Design review of a nanobody against a bacterial bAvd-like domain-containing protein

Target sequence: MSLDKLQVYTKTSDYMCWLFPITTAFPKAQRFVLAQRIENTVLSIIECIIESNASRQKVPLIRQALTKLEVLQVLMRFAKDQRFVSLKQYEISSQRLAEIGRLLGGWMRQARQHESRSNPHAQSKPLGGQFGNPG

Starting nanobody sequence: QVQLVETGGGLVQAGGSLRLSCAASGNIRRILMAGWFRQAPGKQRELVAAINIVGSTYYADSVKGRFTISRDNTKGSVYLQMNSLKPEDTAVYYCAAWVPLSRGNFQLYWGRGTQVTVSS

In silico complex, binder last:
């Protein structure tokens, strides 16, 4: 799928564009450490989305994106607690990140269903057979 | 290794226009996100405009409606059209870009800056 038609990509890229002036305004000492970490985390999520769009095995990549999103939420809360991000900016960030999370979650569910149909062995519930009576 | 080079700065009368250009050199294959910053003497560097790879833009309130950022993804070039210039726009303008170094690792690069001077 073309990236410009993938809603999770466009929303995450737009988030980075919105975020950039905010992290650039951090105090110089925190710009080098916290701001750069936040920016790299967002860019890493975008990278996972691009890789997932190009991959037949999407679930692990979408899972990585979701994990990085959790890290990003922690970092943004820390930035708000340190007053590098205003309460209003934090609320807008939280709303936008929640939407991205819903898009990633939906994409992962869709990818799991497709990969399960493409791999019939995933339907046999091997966990049940591994621990007890093979079903 | 990656260098950003700004051109198009200069002296202009209030109300005038300038177009800044930023070209990447070196091993850069793709700019994921880019922006223009400015710094007046004795002031902190501020973001003026930014653009992502799909063309979505941000503008500082002080320049909305007067400045337009754009990019040419095939050339890796970024532009800032500055119209209705005011003396308070006087500053050194810096191009900035996020460039992937490796998976999960991105570096912000800065140009050397180009002077924009708006006389009254």

The site lay on the target's helices. It combined a largely nonpolar patch (Met16, Cys17, Phe20, Pro21, Leu43) with polar residues including Ser13, Asp14, Glu39, Asn40, Ser44, Glu47, Glu51 and Gln64. The nanobody met it with its CDR loops and part of its framework. Residues are numbered sequentially along each chain, not by an antibody scheme. All structures and binding outcomes here were computed, and none was measured.

The first candidate put phenylalanine in place of Met33 in the nanobody's CDR1, and the predicted binding verdict was favorable. Both side chains rested against the target's Met16, Cys17 and Phe20, so a rigid aromatic ring probably filled the same nonpolar patch better than a flexible chain. This became the current lead.

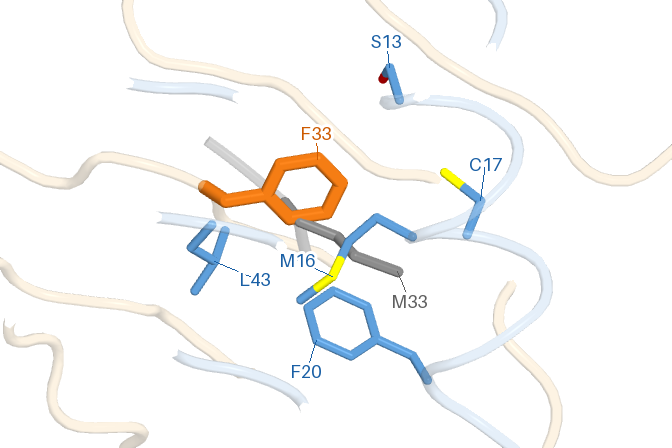
Phenylalanine (orange) in place of Met33 (gray), with target residues in blue, including Met16, Cys17 and Phe20. Throughout, dashed lines are the polar contacts of just the one model drawn; the text goes by what most predictions agree on, which may be fewer bonds.

Glutamate in place of Trp98 in CDR3 came out as probably far looser than the current lead. Tryptophan had lain against the target's Met16, Phe20, Glu39 and Leu43, whereas the variant could not be placed reliably. Trading a large ring for a negative charge, among nonpolar residues and beside another glutamate, was the likely cause.

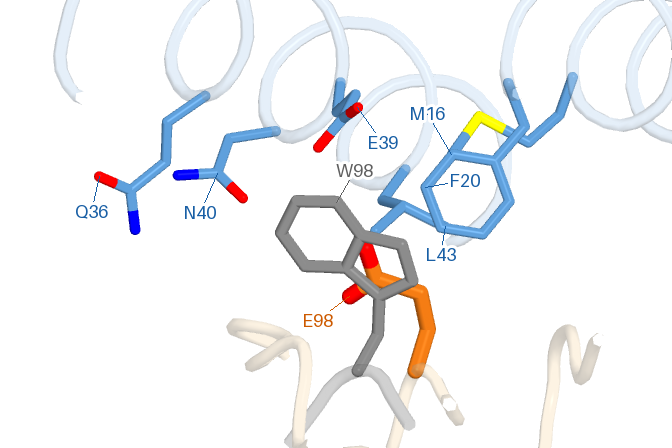
Glutamate in place of Trp98, with the target's Met16, Phe20, Glu39 and Leu43.

Valine in place of Phe106, also in CDR3, was predicted to weaken binding greatly. The phenylalanine had covered the target's Asn40, Leu43, Ser44 and Glu47 while its backbone hydrogen-bonded to Asn40. No dependable arrangement emerged with valine, which is hydrophobic too but was presumably too short to span that surface.

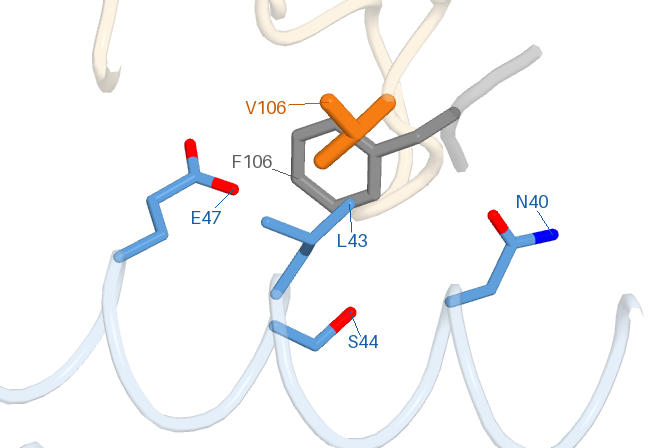
Valine in place of Phe106, with the target's Asn40, Leu43, Ser44 and Glu47.

For tyrosines in place of both Leu32 in CDR1 and Trp98, the computed verdict was favorable. Leu32 had touched the target's Leu43, while Tyr32 reached Glu47 and Ile50. Tyr98 kept the tryptophan's packing partners and added a hydrogen bond to the target's Glu39, as suits a ring with a hydroxyl tip. Neither swap was tried alone, so the credit could not be divided. Both joined Phe33 in the current lead.

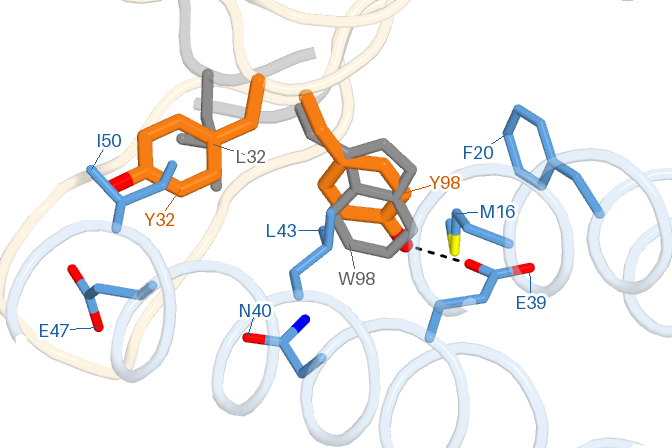
Tyrosines in place of Leu32 and Trp98, with target residues including Glu39, Leu43, Glu47 and Ile50.

With serine in place of Arg103 in CDR3, predicted binding was far looser than for the current lead. Arginine had packed against the target's Glu51, formed a salt bridge with it and hydrogen-bonded to Gln64. Serine made no lasting contact. Hydrogen bonds also vanished from the nanobody's Gly104 backbone to the target's Ser44 and Glu47, and from the nanobody's Asn52 to the target's Ser13.

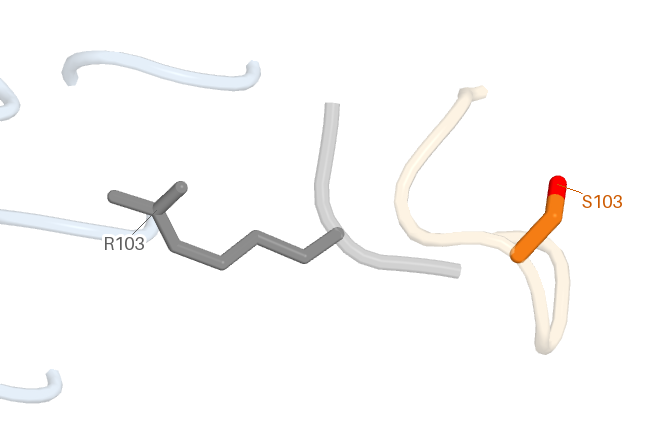
Serine in place of Arg103, with the earlier binder overlaid on the new pose and no target residue near enough to draw.

Asparagine in place of Arg103 greatly weakened modelled binding. Its amide can form hydrogen bonds, but it lacks arginine's reach and charge, and it found no stable partner on the target. The neighboring Gly104 again lost its backbone bonds.

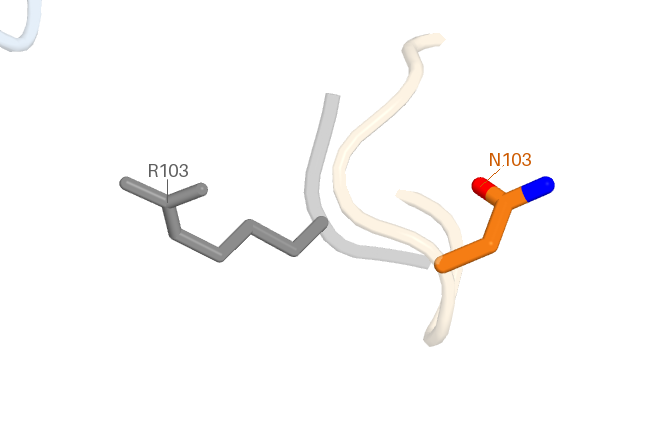
Asparagine in place of Arg103, with the earlier binder overlaid on the new pose and no target residue within drawing range.

For threonine in place of Arg103, the predicted verdict was strongly unfavorable. It too failed to hold the target, and the same Gly104 bonds disappeared. The pattern suggested that arginine's grip on Glu51 and Gln64 also held the adjacent loop backbone against the helix.

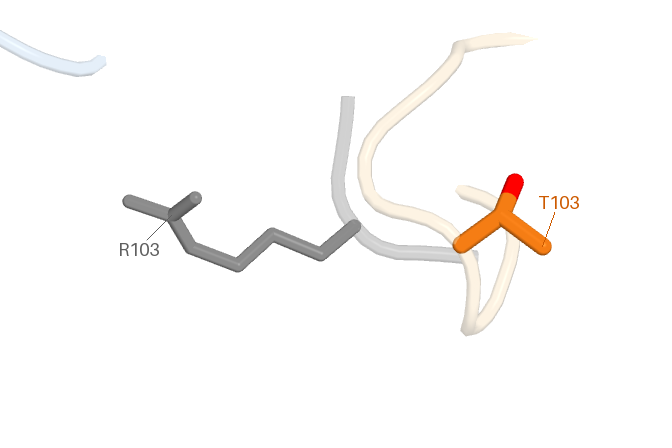
Threonine in place of Arg103, with the earlier binder overlaid on the new pose and no target residue close enough to show.

Histidine in place of Arg103, together with serine in place of Gly104, was modelled as looser than the current lead. Histidine packed on the target's Glu47 and hydrogen-bonded to Glu51, but the salt bridge and the Gln64 bond were gone. Ser104 kept the backbone bonds and added a side-chain bond to Glu47. The loop's continued contact may explain why the loss was smaller than with the other replacements for arginine, though the two swaps were not separated.

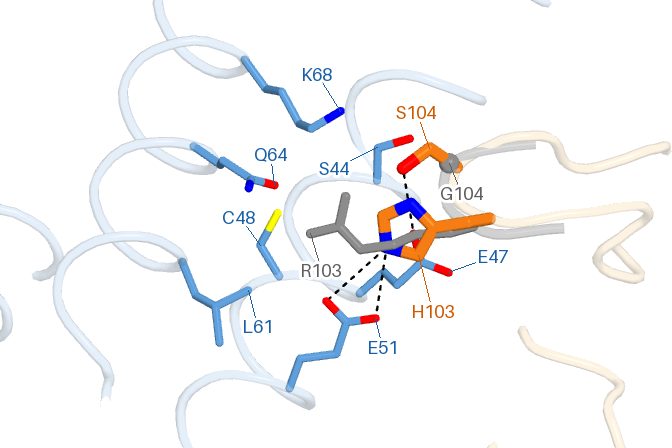
Histidine in place of Arg103 and serine in place of Gly104, with target residues including Ser44, Glu47, Glu51 and Gln64.

Aspartate in place of Asn105 in CDR3 had essentially no effect on predicted binding. Either residue only grazed the target's Asn40, so the new charge apparently had little to act on. The current lead kept asparagine.

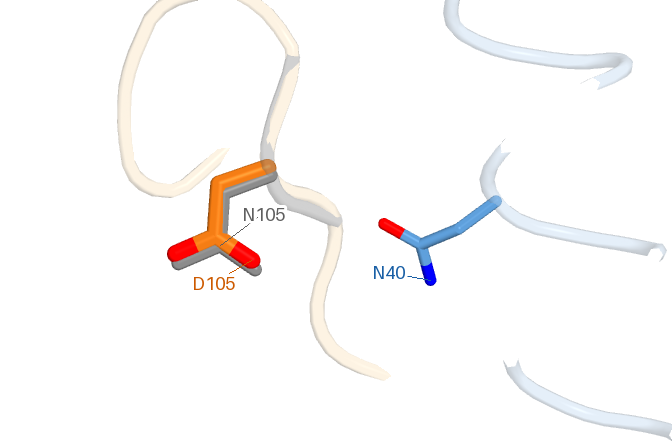
Aspartate in place of Asn105, with the target's Asn40.

Looking at serine in place of Phe33 combined with glutamate in place of Tyr98, the computed verdict was strongly unfavorable. The model could not settle on a bound position. The swaps removed both rings from around the target's Met16 and Phe20, along with the hydrogen bond to Glu39. Glutamate at 98 had already done similar damage alone, so the serine's share was unknown.

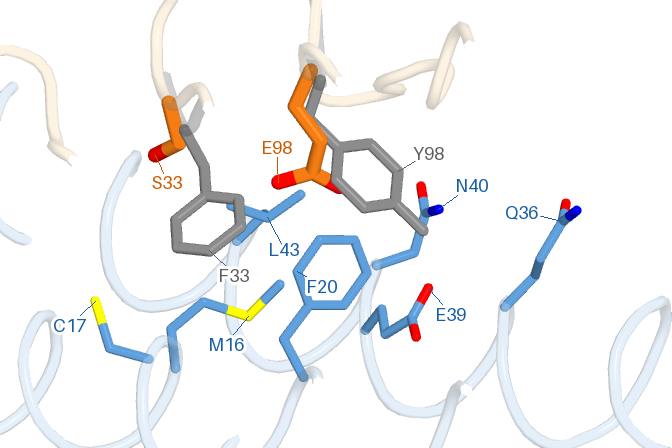
Serine in place of Phe33 and glutamate in place of Tyr98, overlaid on the earlier pose, with target residues including Met16, Cys17, Phe20 and Glu39.

Serine in place of Asn52 in CDR2 came out as probably far tighter than the current lead. Asparagine had hydrogen-bonded to the target's Ser13, whereas serine simply packed against it. Around it, the nanobody's Val54 moved from the target's Leu3 to Ser13, and its Tyr58 from Cys17 to Pro21. The nanobody's Ser56 regained a hydrogen bond to the target's Asp14, while its Tyr98 lost touch with Phe20. The smaller side chain may have let CDR2 seat better, although these contacts did not fully explain so large a gain. The swap was carried into the current lead.

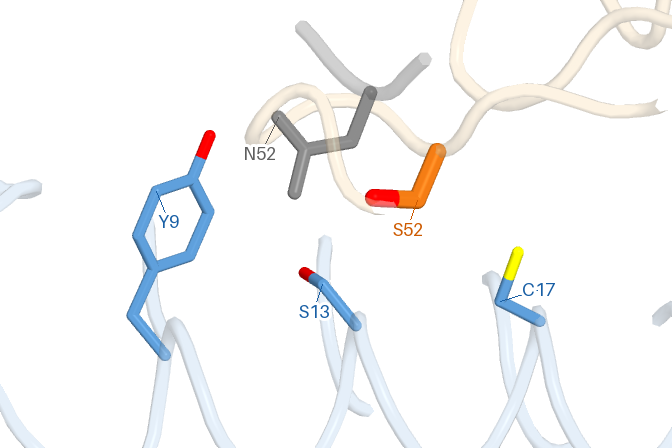
Serine in place of Asn52, with the target's Tyr9, Ser13 and Cys17.

Tyrosine in place of Ser52, with leucine in place of Tyr98, was predicted to weaken binding greatly. No trustworthy pose resulted. Tyrosine may have crowded the target's Ser13, and leucine could not supply the hydrogen bond to Glu39 or a ring against Met16 and Leu43. Either swap could have been responsible.

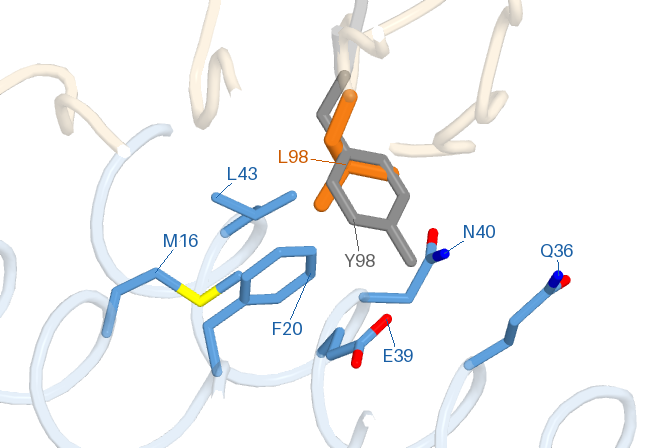
Leucine in place of Tyr98, overlaid on the earlier pose, with target residues including Met16, Glu39 and Leu43.

For alanine in place of Ser56 in CDR2 and leucine in place of Pro100 in CDR3, the predicted verdict was strongly unfavorable. Lacking a hydroxyl, alanine gave up the bond to the target's Asp14 and only brushed that residue and Cys17. Leucine, like proline, hardly met the target's Glu47. The nanobody also lost Ser52's packing on Ser13 and the backbone bonds from Gly104 to Ser44 and from Phe106 to Asn40. The missing hydroxyl, a CDR3 loosened without its proline, or both could have accounted for this.

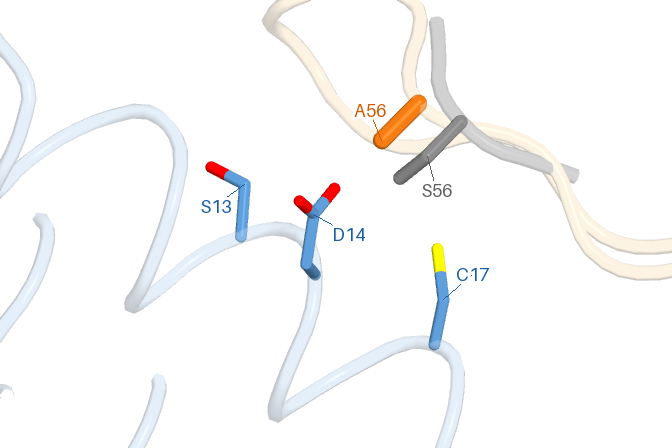
Alanine in place of Ser56, with the target's Ser13, Asp14 and Cys17.

Tryptophan in place of Tyr58 in CDR2 was probably indistinguishable from the current lead in modelled binding. Both rings lay on the target's Pro21, and the larger one found no new partner. Tyrosine stayed.

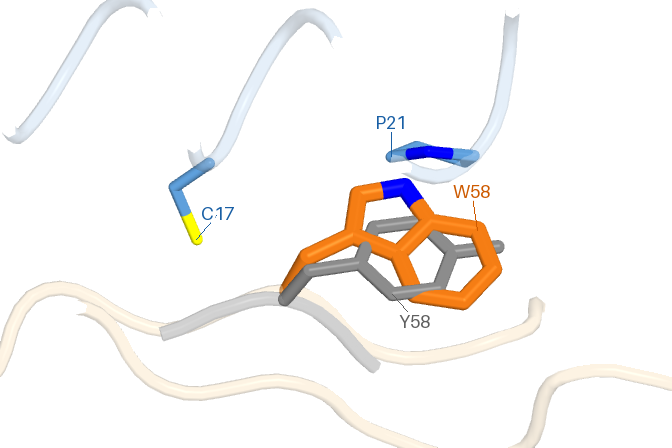
Tryptophan in place of Tyr58, with the target's Cys17 and Pro21.

Glycine in place of Arg30 in CDR1 left predicted binding about the same. The arginine had only skimmed the target's Ile50, which suggested it contributed little. Glycine made no persistent contact, and the nanobody's Tyr32 lost a contact it had by then made with the target's Leu43, at no evident cost. The swap was not kept.

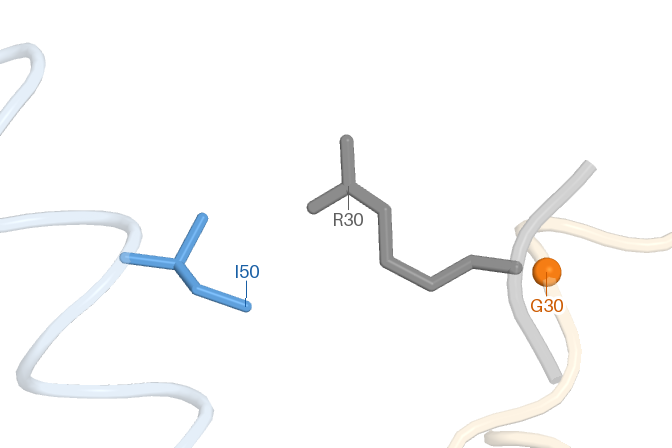
Glycine in place of Arg30, with the target's Ile50.

The best design overall carried Tyr32, Phe33, Ser52 and Tyr98. It was predicted to bind far better than the starting nanobody, with a confidently modelled interface.

Final nanobody sequence: QVQLVETGGGLVQAGGSLRLSCAASGNIRRIYFAGWFRQAPGKQRELVAAISIVGSTYYADSVKGRFTISRDNTKGSVYLQMNSLKPEDTAVYYCAAYVPLSRGNFQLYWGRGTQVTVSS

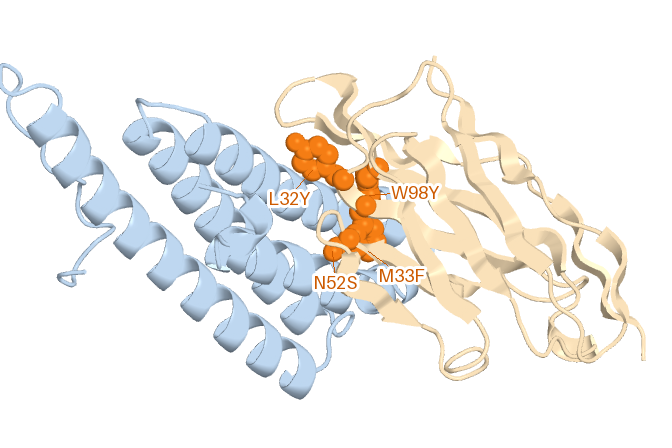
The final complex, with the target in pale blue, the nanobody in pale orange and the changed side chains as orange spheres.

The predictions favored aromatic side chains across the middle of this site: phenylalanine at nanobody position 33 on the target's Met16, Cys17 and Phe20, and at 106 over Asn40, Leu43, Ser44 and Glu47. As a pair, they favored tyrosines at 32, beside the target's Leu43, Ile46, Glu47 and Ile50, and at 98, bonded to Glu39. The nanobody's framework Phe37 and Leu47 also covered Phe20, but were never varied.

At the edges, they favored the long, positive Arg103 facing the target's Glu51 and Gln64, and a small serine at 52 against Ser13. Ser56, bonded to the target's Asp14, and Pro100 appeared worth keeping, though they were only changed together. Positions 30, 58 and 105 tolerated the swaps tried. The predictions argued against an acid at 98, a small side chain at 106, a short neutral one at 103 and, less certainly, bulk at 52.